Target: Anti-sigma factor antagonist, from unclassified Acidobacteriota: MKIDVRVRGGVQILDVEGKITIGRGDVALREAVQQQLAGGATRLLINLKDVSTIDSSGVGELVSAYTTVTNRGGKLKLVNLPPKVNDILQITQLITVFETFNDEEEAIGSF

Starting design, a nanobody (VHH) numbered sequentially along the chain: DVQLVESGGGLVQPGGSLRLSCAASESSLSDDLVAWYRQGPGEQRELVAVIASNSEAVYADSVKGRFTISRDNAKNMVYLLMSNLRPEDTAVYYCNRILHDPWGQGTQVTVSS

The predicted pose of the binder on its target:
Amino acid sequence: MKIDVRVRGGVQILDVEGKITIGRGDVALREAVQQQLAGGATRLLINLKDVSTIDSSGVGELVSAYTTVTNRGGKLKLVNLPPKVNDILQITQLITVFETFNDEEEAIGSF
Amino acid sequence: DVQLVESGGGLVQPGGSLRLSCAASESSLSDDLVAWYRQGPGEQRELVAVIASNSEAVYADSVKGRFTISRDNAKNMVYLLMSNLRPEDTAVYYCNRILHDPWGQGTQVTVSS
């Protein structure tokens, strides 16, 4: 799994590629979010366009990232959910936890 | 897979409190994403609260400020403390490890004067 960080309009955009699954995928996401928070970031946007799949560990890490950012007074949002990821969040109803977007400019403007 | 067992439901007056329990018999809950859901009469099952492995919680807007989800790893338990209960909270309550467990029997909470 690969994560690249971009900054646009004061928003840290994490471009995630691959699988957010138990082991390397979930750990990589947790570490990337922690690095942004350690650097003082308060506005995080996770771009899921190139994510192929997610398991229960990956879902748990998204929720943990959301709670960690929120408890520090920040905002974490999602953009470009692939159908498989969207279906999992819908079935679990965790889609109600997140603010989600299909357009990066719209997501950035919502912060 | 082993379903979790819900308990602690009952009949309570509006404004009252209850604590629901979620127990696992054969596996640890300590690192799991555990959620409470509820299903009212004629309703779809809806998410109420989630506790992540870091013990931080997320709540549905309808219960925020009134319900508290918590984890006791020593007892292998997850709890839902419900306060200031309203008739709209009447439902069967289920706990579940997200994407892991089949649904249990649930525990009935009835809020009625």
């Amino acid at each position: 799994m690969k994560i690249d960080v971009r900054v646009r309009g004061g928003v840290q955009i994490l471009d995630v590629e691959g699988k957010i699954t138990i082991g390397r995928g979930d750990v990589a996401l947790r570490e990337a979010v922690q690095q942004q928070l350690a650097g003082g970031a308060t506005r995080l946007l996770i771009n899921l366009k190139d994510v192929s799949t997610i398991d229960s560990s990956g879902v748990g890490e998204l929720v943990s990232a959301y709670t960690t950012v929120t408890n520090r007074g920040g905002k974490l949002k999602l953009v470009n959910l692939p159908p498989k990821v969207n279906d999992i969040l819908q079935i679990t109803q965790l889609i109600t936890v997140f603010e989600t977007f299909n357009d990066e400019e719209e997501a950035i403007g919502s912060f | 897979d082993v379903q979790l067992v819900e308990s602690g439901g009952g009949l309570v007056q509006p404004g009252g409190s209850l604590r629901l329990s979620c127990a696992a018999s054969e596996s640890s809950l300590s690192d799991d994403l555990v959620a409470w859901y509820r299903q009212g009469p004629g309703e779809q099952r809806e998410l109420v609260a989630v506790i992540a492995s870091n013990s931080e919680a997320v709540y549905a807007d309808s219960v925020k400020g009134r319900f508290t989800i918590s984890r006791d790893n020593a007892k292998n338990m997850v709890y839902l403390l419900m306060s200031n209960l309203r008739p709209e909270d009447t439902a069967v309550y289920y706990c579940n490890r997200i994407l892991h467990d089949p649904w249990g029997q649930g525990t009935q909470v009835t809020v009625s004067s």

Whether each change helped or hurt binding was computed, as were the structures behind it, and no measurement has confirmed either.

## Variant 1: S53N and L99G

This variant carried two mutations in the starting design, which was the first working design. S53N was in CDR2, where Ser53 made only slight contact with the target's Ser64. L99G was in CDR3, where Leu99 packed against the target's Ser56, Ile88 and Thr92.

Swapping in S53N and L99G left what was predicted to be a weaker binder, so the working design stayed as it was. In the model, Asn53 gained hydrogen bonds to the target's Glu61 and Ser64, and the binder's Val50 came to pack on Leu94. Gly99 kept only a trace of contact with Ser56. The likely reason is that glycine has no side chain to replace leucine's nonpolar contacts, although the two mutations were never separated.

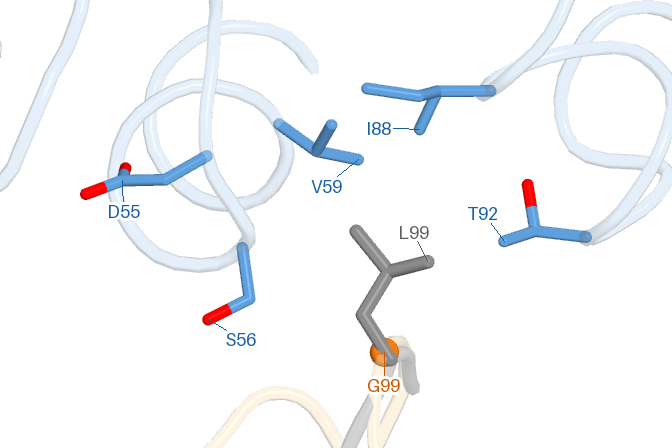
Close-up of L99G, with the old side chain in gray, the new one in orange and the target's Asp55, Ser56, Val59, Ile88 and Thr92 in blue. Each close-up shows one of several predicted models, with close polar atoms joined by dashes; only those that persist from model to model count as bonds in the text.

## Variant 2: N54D

N54D changed a CDR2 residue. Asn54 lay near the target's Ser64, Thr67 and Thr68 but made little contact with any of them. The mutation kept the side chain about the same size and gave it a negative charge.

Scoring N54D suggested poorer binding to the target, and the mutation was not carried forward. Asp54 did form a hydrogen bond to Ser64. Elsewhere, the binder's Leu33 no longer packed on Val63, and Ile98 no longer packed on Leu94. The new polar contact may not have made up for those two lost nonpolar ones.

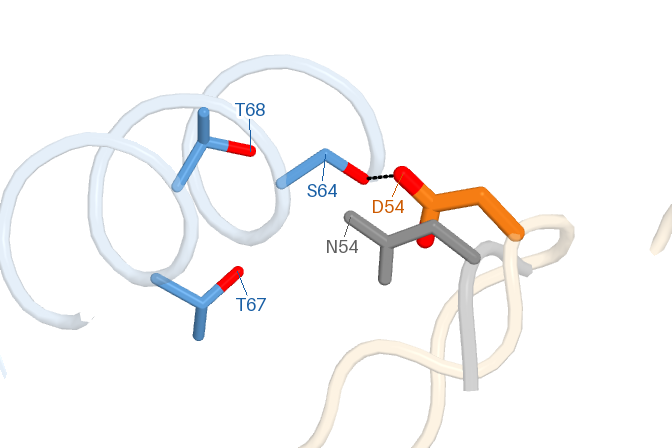
Close-up of N54D beside the target's Ser64, Thr67 and Thr68.

## Variant 3: V50P

V50P was also in CDR2. Val50 sat close to two nonpolar target residues, Val63 and Leu94, with only marginal contact to either. Proline is similarly compact and nonpolar, but its ring makes it more rigid.

With V50P in place, the working design was expected to be outperformed as a binder of the target. The mutation was carried forward. Pro50 packed against Leu94, and the binder's Leu47, a framework residue, gained packing on the same leucine. More nonpolar contact around Leu94 is a plausible reason for the predicted gain.

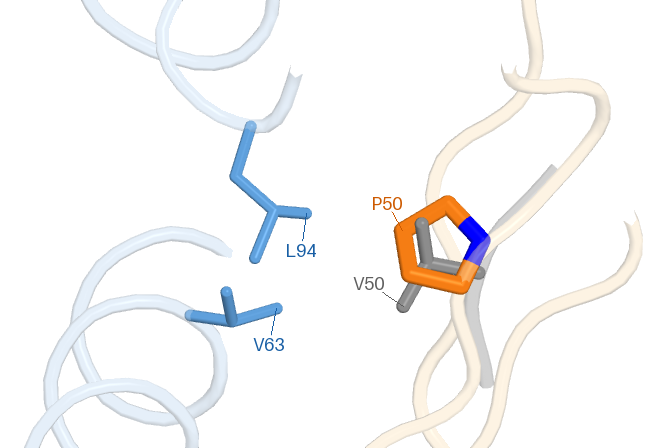
Close-up of V50P beside the target's Val63 and Leu94.

## Variant 4: A52T and N54D

Two CDR2 mutations were made together on the Pro50 background. Ala52 packed on the target's Ser64. Asn54 still had only faint contact with Ser64, Thr67 and Thr68. N54D had already been tried alone, but in the earlier design with Val50.

Logged: A52T with N54D. Predicted affinity for the target: improved. Both mutations joined the working design. Thr52 kept the packing on Ser64 and added Val63, while Asp54 made just slight contact with Ser64. Threonine has both a methyl and a hydroxyl group, which may suit a spot between a valine and a serine. The pair was scored as a unit, so the share of each mutation is unknown.

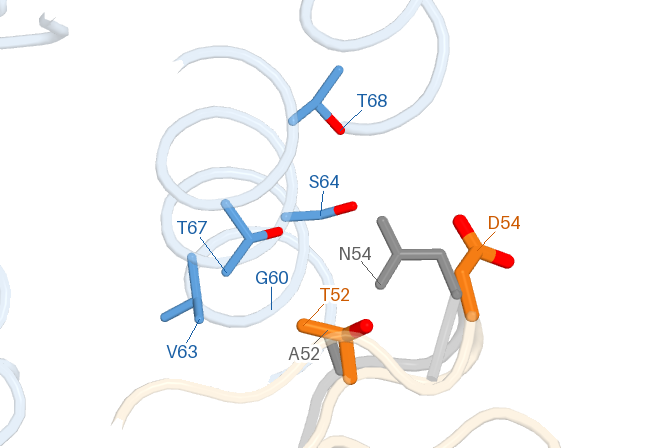
Close-up of A52T and N54D beside the target's Gly60, Val63, Ser64, Thr67 and Thr68.

## Variant 5: T52Y and I98F

This variant placed an aromatic ring at two sites. In CDR2, Thr52 packed on the target's Val63 and Ser64. In CDR3, Ile98 packed on Thr92 and Leu94.

T52Y and I98F together likely disfavored complex formation, and the predicted loss was large. Neither was kept. The model did not settle on a trustworthy placement for the variant, so no new contacts can be read from it. Both new side chains are much bulkier than the old ones, and crowding is a reasonable guess, but the result cannot be pinned on either one.

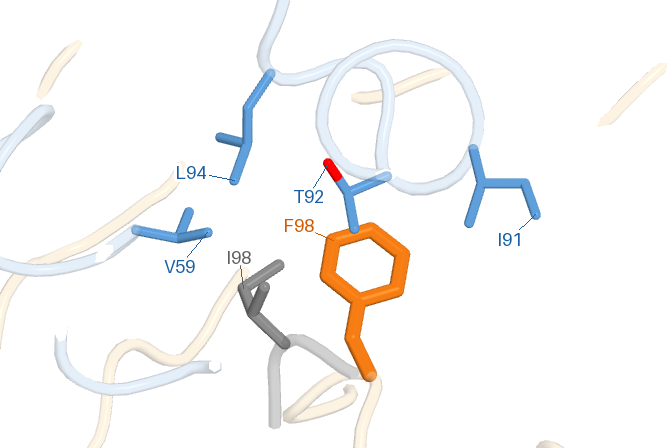
Close-up of I98F, with the variant laid onto the earlier design's pose, beside the target's Val59, Ile91, Thr92 and Leu94.

## Variant 6: P50D

P50D returned to position 50 in CDR2, where Pro50 packed on the target's Leu94. The mutation replaced a nonpolar ring with a short, negatively charged side chain.

It seemed that P50D, when placed in the working design, was unfavorable to binding, with a large predicted drop. Pro50 was retained. Here too the model offered no reliable pose, so the new contacts are unknown. The likely problem is a charge placed where the old residue had met a leucine, since burying a charge against nonpolar side chains is costly.

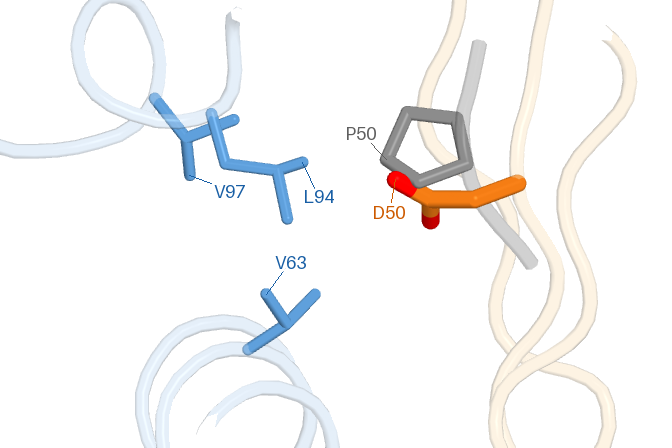
Close-up of P50D beside the target's Val63, Leu94 and Val97.

## Variant 7: I98L

I98L exchanged one nonpolar CDR3 residue for another with the same number of atoms but a different branching pattern. Ile98 packed on the target's Thr92 and Leu94.

Swapping in I98L gave a binder predicted to be weaker than the working design, and Ile98 stayed. Leu98 kept both of the old contacts and added Val59. At the same time, the binder's Leu33 lost its packing on Val59, and Leu99 lost its packing on Ser56. The difference in side-chain shape may have disturbed these neighbors, so that a contact gained at one residue was paid for at others.

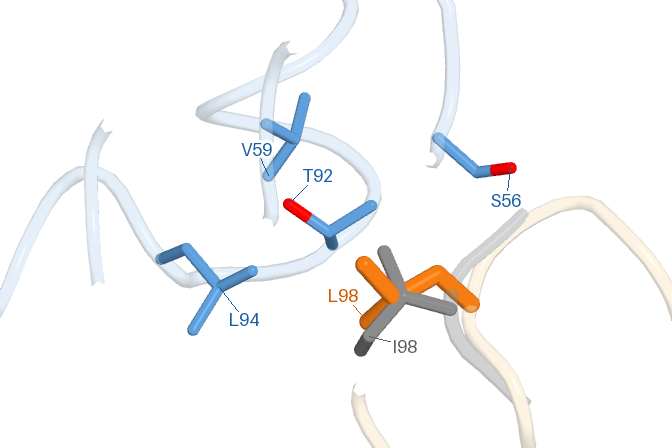
Close-up of I98L beside the target's Ser56, Val59, Thr92 and Leu94.

## Variant 8: P50L

P50L kept position 50 nonpolar but put in a longer, more flexible side chain. Before the change, Pro50 packed on the target's Leu94.

Scoring P50L suggested poorer binding to the target, and the mutation was dropped. Leu50 packed on Val63 rather than Leu94, and the binder's Leu47 lost its own contact with Leu94. Around them, Leu99 gained packing on Val59 while Leu33 lost it. Leucine is the larger residue, and its extra bulk may have upset the packing around Leu94.

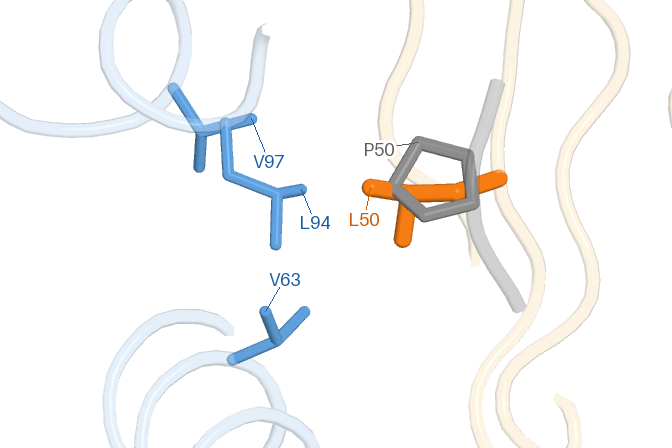
Close-up of P50L beside the target's Val63, Leu94 and Val97.

## Variant 9: V58W

V58W was at the far end of CDR2. Val58 packed on the target's Tyr66 and Val97, and tryptophan is far larger and aromatic.

With V58W in place, the working design was expected to remain the better binder of the target, so Val58 was kept. Trp58 still packed on Tyr66 and Val97 and added Thr96. The extra contact did not bring a predicted gain. The site may have too little room for so large a side chain, though the contact list shows no loss that would prove it.

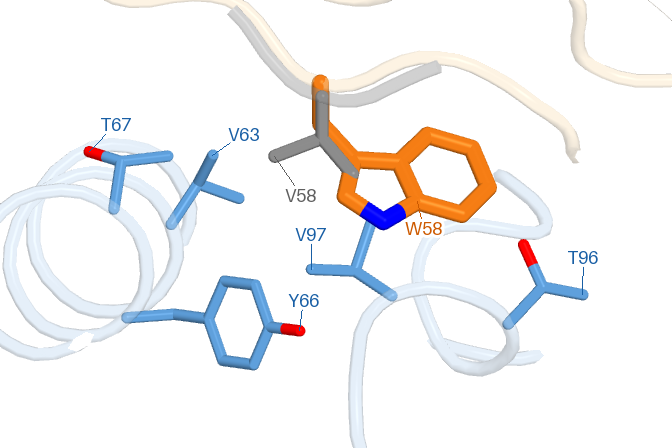
Close-up of V58W beside the target's Val63, Tyr66, Thr67, Thr96 and Val97.

## Variant 10: E56V

E56V replaced a charged CDR2 residue with a smaller, nonpolar one. In the working design, Glu56 packed on the target's Thr67 and formed a hydrogen bond to Asn71.

Logged: E56V. Predicted affinity for the target: worsened. The mutation was not carried forward. Val56 still packed on Thr67 but could not form the hydrogen bond to Asn71. The binder's Thr52 gained packing on Gly60, while Val58 lost Tyr66 and Leu99 lost Thr92. These losses at neighboring residues are the likelier cause of the predicted decline.

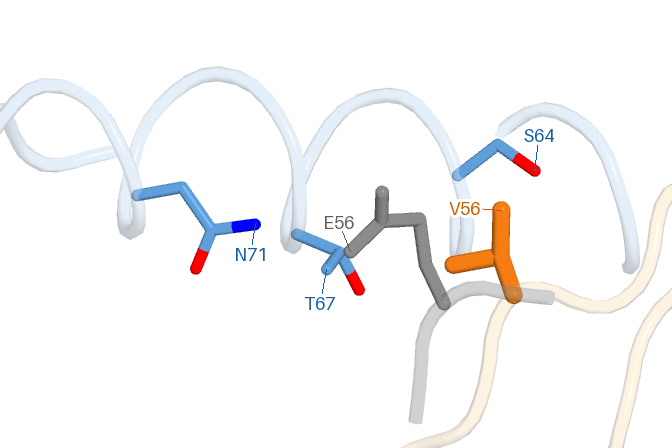
Close-up of E56V beside the target's Ser64, Thr67 and Asn71.

## Variant 11: A57P

A57P changed a small CDR2 residue at the edge of the interface. Ala57 had only a faint contact with the target's Thr67. Proline is somewhat larger and restricts the backbone.

A57P likely left complex formation unaffected, with the prediction about level with the working design. It was not adopted, and Ala57 stayed. Pro57 touched Thr67 as lightly as alanine had, and no other contact was listed as changed. This fits a position with little direct part in binding.

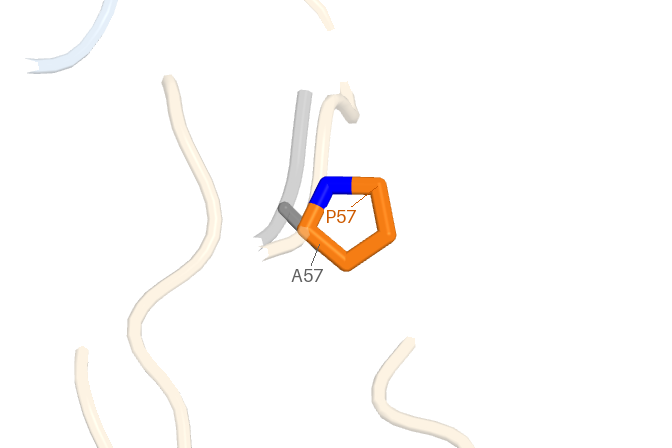
Close-up of A57P, with no target residue close enough to be drawn.

## Variant 12: V58I

V58I made a much smaller change at position 58 than tryptophan had, adding a single carbon to the side chain. Val58 packed on the target's Tyr66 and Val97.

It seemed that V58I, when placed in the working design, was unfavorable to binding by prediction, and valine was kept. Ile58 held on to Tyr66 and Val97 and also packed on Thr67. The contacts alone do not explain the result. One possibility is that the site is sensitive to even a little added bulk.

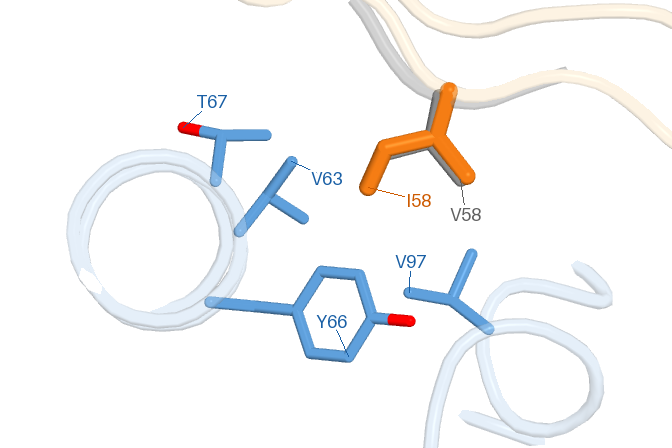
Close-up of V58I beside the target's Val63, Tyr66, Thr67 and Val97.

## Variant 13: A57V

A57V went back to the edge position in CDR2, where Ala57 just reached the target's Thr67. Valine is nonpolar like alanine, but larger and branched.

Swapping in A57V produced what was predicted to be a weaker binder, and Ala57 remained in the working design. Val57 had the same faint contact with Thr67, and nothing else in the interface was listed as gained or lost. The contacts therefore give no reason for the decline.

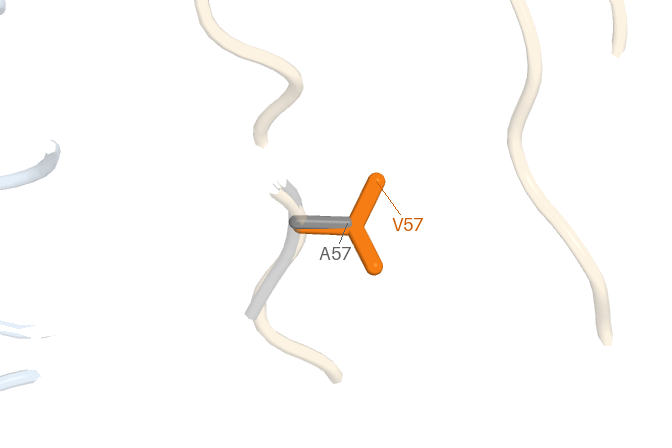
Close-up of A57V, with no target residue close enough to be drawn.

## Variant 14: E56G

E56G removed the whole side chain at position 56 in CDR2. Glu56 packed on the target's Thr67 and formed a hydrogen bond to Asn71.

Scoring E56G suggested better binding to the target, and the mutation was carried forward. Gly56 made only slight contact with Thr67, and the hydrogen bond to Asn71 was gone. In exchange, the binder's Asp54 formed a hydrogen bond to the target's Ser64. The glutamate's contacts were evidently not essential in the model, and the new bond from Asp54 may account for part of the predicted gain.

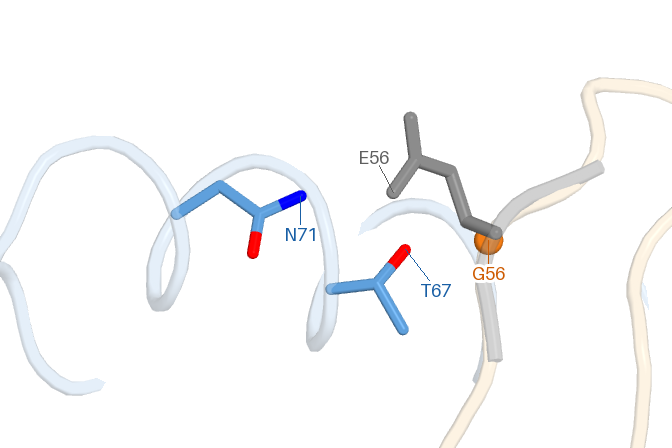
Close-up of E56G beside the target's Thr67 and Asn71.

## Variant 15: V58E

V58E put a longer, negatively charged side chain at position 58 in CDR2. Val58 packed on the target's Tyr66 and Val97.

With V58E in place, the working design was expected to stay the better binder of the target, so valine was kept again. Glu58 packed on the same two residues, Tyr66 and Val97. The likely reason is chemical character: a charged group gains little from lying against a nonpolar valine, and it gives up favorable contact with water to be there.

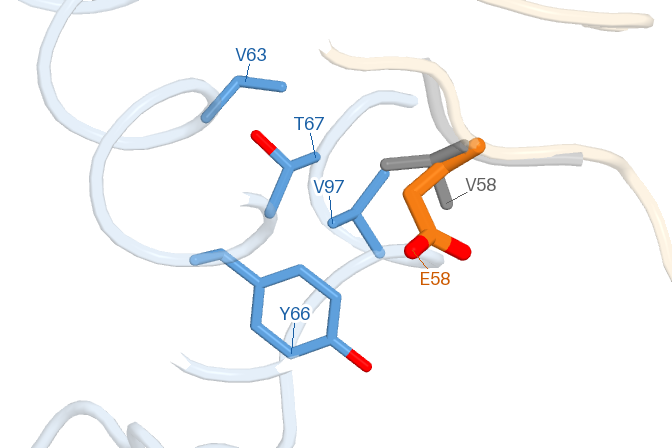
Close-up of V58E beside the target's Val63, Tyr66, Thr67 and Val97.

## Variant 16: T52I

T52I exchanged threonine's hydroxyl-bearing side chain for a slightly larger, wholly nonpolar one. In CDR2, Thr52 packed on the target's Val63 and Ser64.

Logged: T52I. Predicted affinity for the target: worsened, and by a wide margin. Thr52 was kept. Ile52 packed on Gly60 and Ser64 but no longer on Val63, which the binder's Leu33 now reached instead. Asp54 lost its hydrogen bond to Ser64. Losing that bond, along with threonine's own polar group, may explain part of the drop.

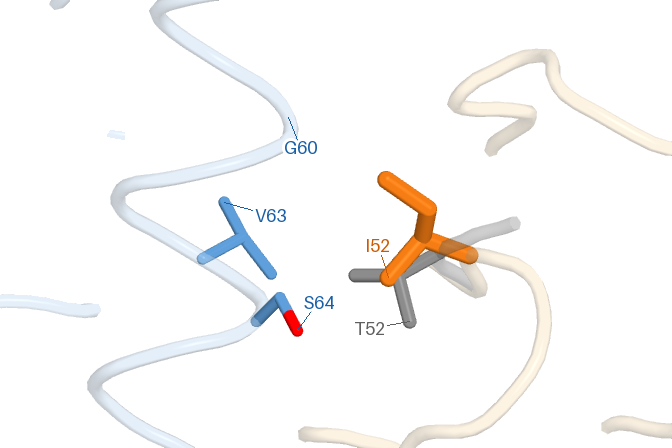
Close-up of T52I beside the target's Gly60, Val63 and Ser64.

## Variant 17: L33Y and D54E

This variant joined a CDR1 mutation to one in CDR2. Leu33 packed on the target's Val59 and Gly60. Asp54 formed a hydrogen bond to Ser64. D54E kept the negative charge on a longer side chain.

L33Y and D54E together likely disfavored complex formation, with a large predicted loss, and neither was kept. Tyr33 packed on Gly60 but not on Val59. Glu54 kept the hydrogen bond to Ser64 and added a salt bridge with the target's Arg30. With the polar contacts held or increased, the loss of nonpolar contact at Val59 is one possible cause, but the pair was not tested separately.

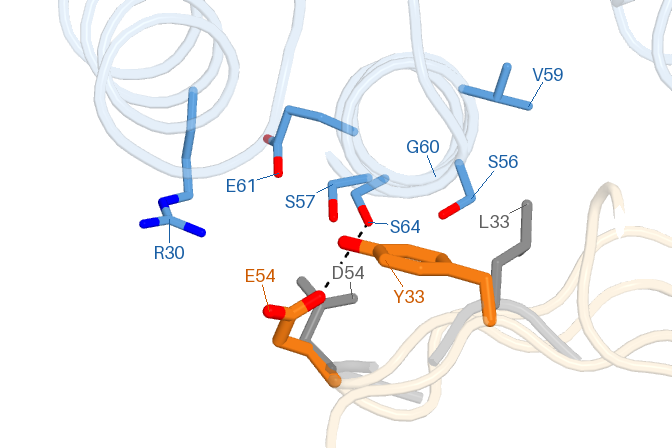
Close-up of L33Y and D54E beside the target's Arg30, Ser56, Ser57, Val59, Gly60, Glu61 and Ser64.

## Variant 18: L33Y and I98V

L33Y appeared again, this time with a CDR3 mutation. Leu33 packed on the target's Val59 and Gly60, and Ile98 packed on Thr92 and Leu94. I98V shortened the side chain by one carbon.

It seemed that L33Y with I98V, when placed in the working design, was unfavorable to binding, again with a large predicted loss. Both mutations were dropped. Tyr33 packed on Gly60, Val63 and Leu94, but no longer on Val59. Val98 kept Thr92 and lost Leu94, and the binder's Leu99 lost Thr92. The shorter valine may simply have reached less of the target, though the share of each mutation remains open.

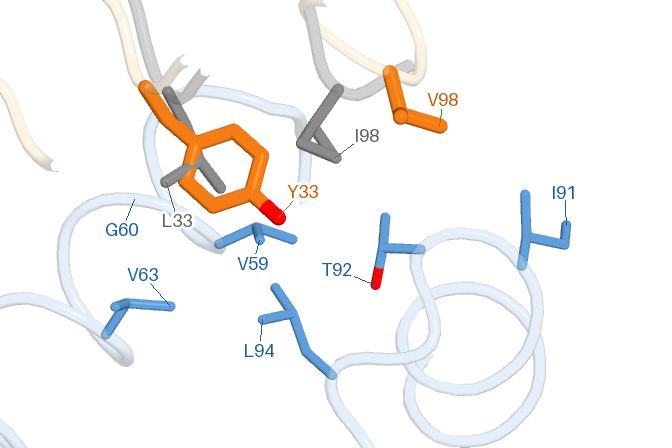
Close-up of L33Y and I98V beside the target's Val59, Gly60, Val63, Ile91, Thr92 and Leu94.

## The best design overall

The best design was the one standing after E56G. It differed from the starting design by V50P, A52T, N54D and E56G, and it was predicted to be a far stronger binder than the start. The model was confident of its interface.

Final design: DVQLVESGGGLVQPGGSLRLSCAASESSLSDDLVAWYRQGPGEQRELVAPITSDSGAVYADSVKGRFTISRDNAKNMVYLLMSNLRPEDTAVYYCNRILHDPWGQGTQVTVSS

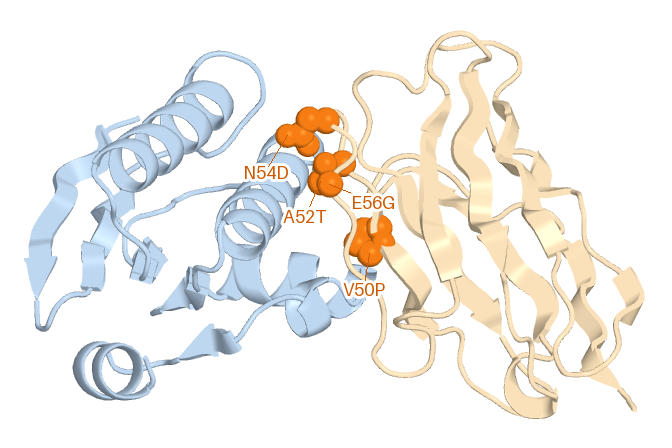
The whole final complex, with the target in pale blue, the binder in pale orange, and the side chains that differ from the start as orange spheres.

## What this target wants from a binder

The predictions favor a mostly nonpolar surface with a few well-placed polar contacts. In CDR3, Ile98 met the target's Thr92 and Leu94, and Leu99 met Ser56, Ile88 and Thr92. Leucine at 98 was predicted to be worse, and phenylalanine and valine appeared only in pairs that lost heavily. Isoleucine is therefore the safest choice there. Removing the side chain at 99 looked costly, though S53N came with it. In CDR1, Leu33 covered Val59 and Gly60. Tyrosine there was part of two large predicted losses, each shared with another mutation.

In CDR2, position 50 favored a compact, nonpolar residue against Leu94. Proline was predicted to be better than valine, leucine worse than proline, and aspartate far worse. Position 52 favored threonine, which touched both Val63 and Ser64. Isoleucine was a large predicted loss, and tyrosine was part of another. Position 58 favored valine against Tyr66 and Val97, as larger nonpolar and charged replacements were all predicted to be weaker.

Aspartate at 54 depended on its surroundings. It was predicted to hurt when added alone to the starting design, but it belonged to the favorable pair with A52T, and it bonded to Ser64 once Gly56 was in place. At 56, the predictions favored glycine over glutamate, and glutamate over valine. Position 57 tolerated proline but not valine, for no visible reason.

Several contacts were never tested by mutation: Tyr37 with the backbone of Thr92, the backbones of Arg45 and Leu47 with Gln93, and His100 with Ser56. They were present in both the starting and final designs, so keeping them is the cautious choice.

What the predictions advise against is a charge facing Leu94 or Val97, and extra bulk at positions 50 and 58. They also warn against judging a mutation by its new contacts alone, because several variants gained a contact and were still predicted to bind less well.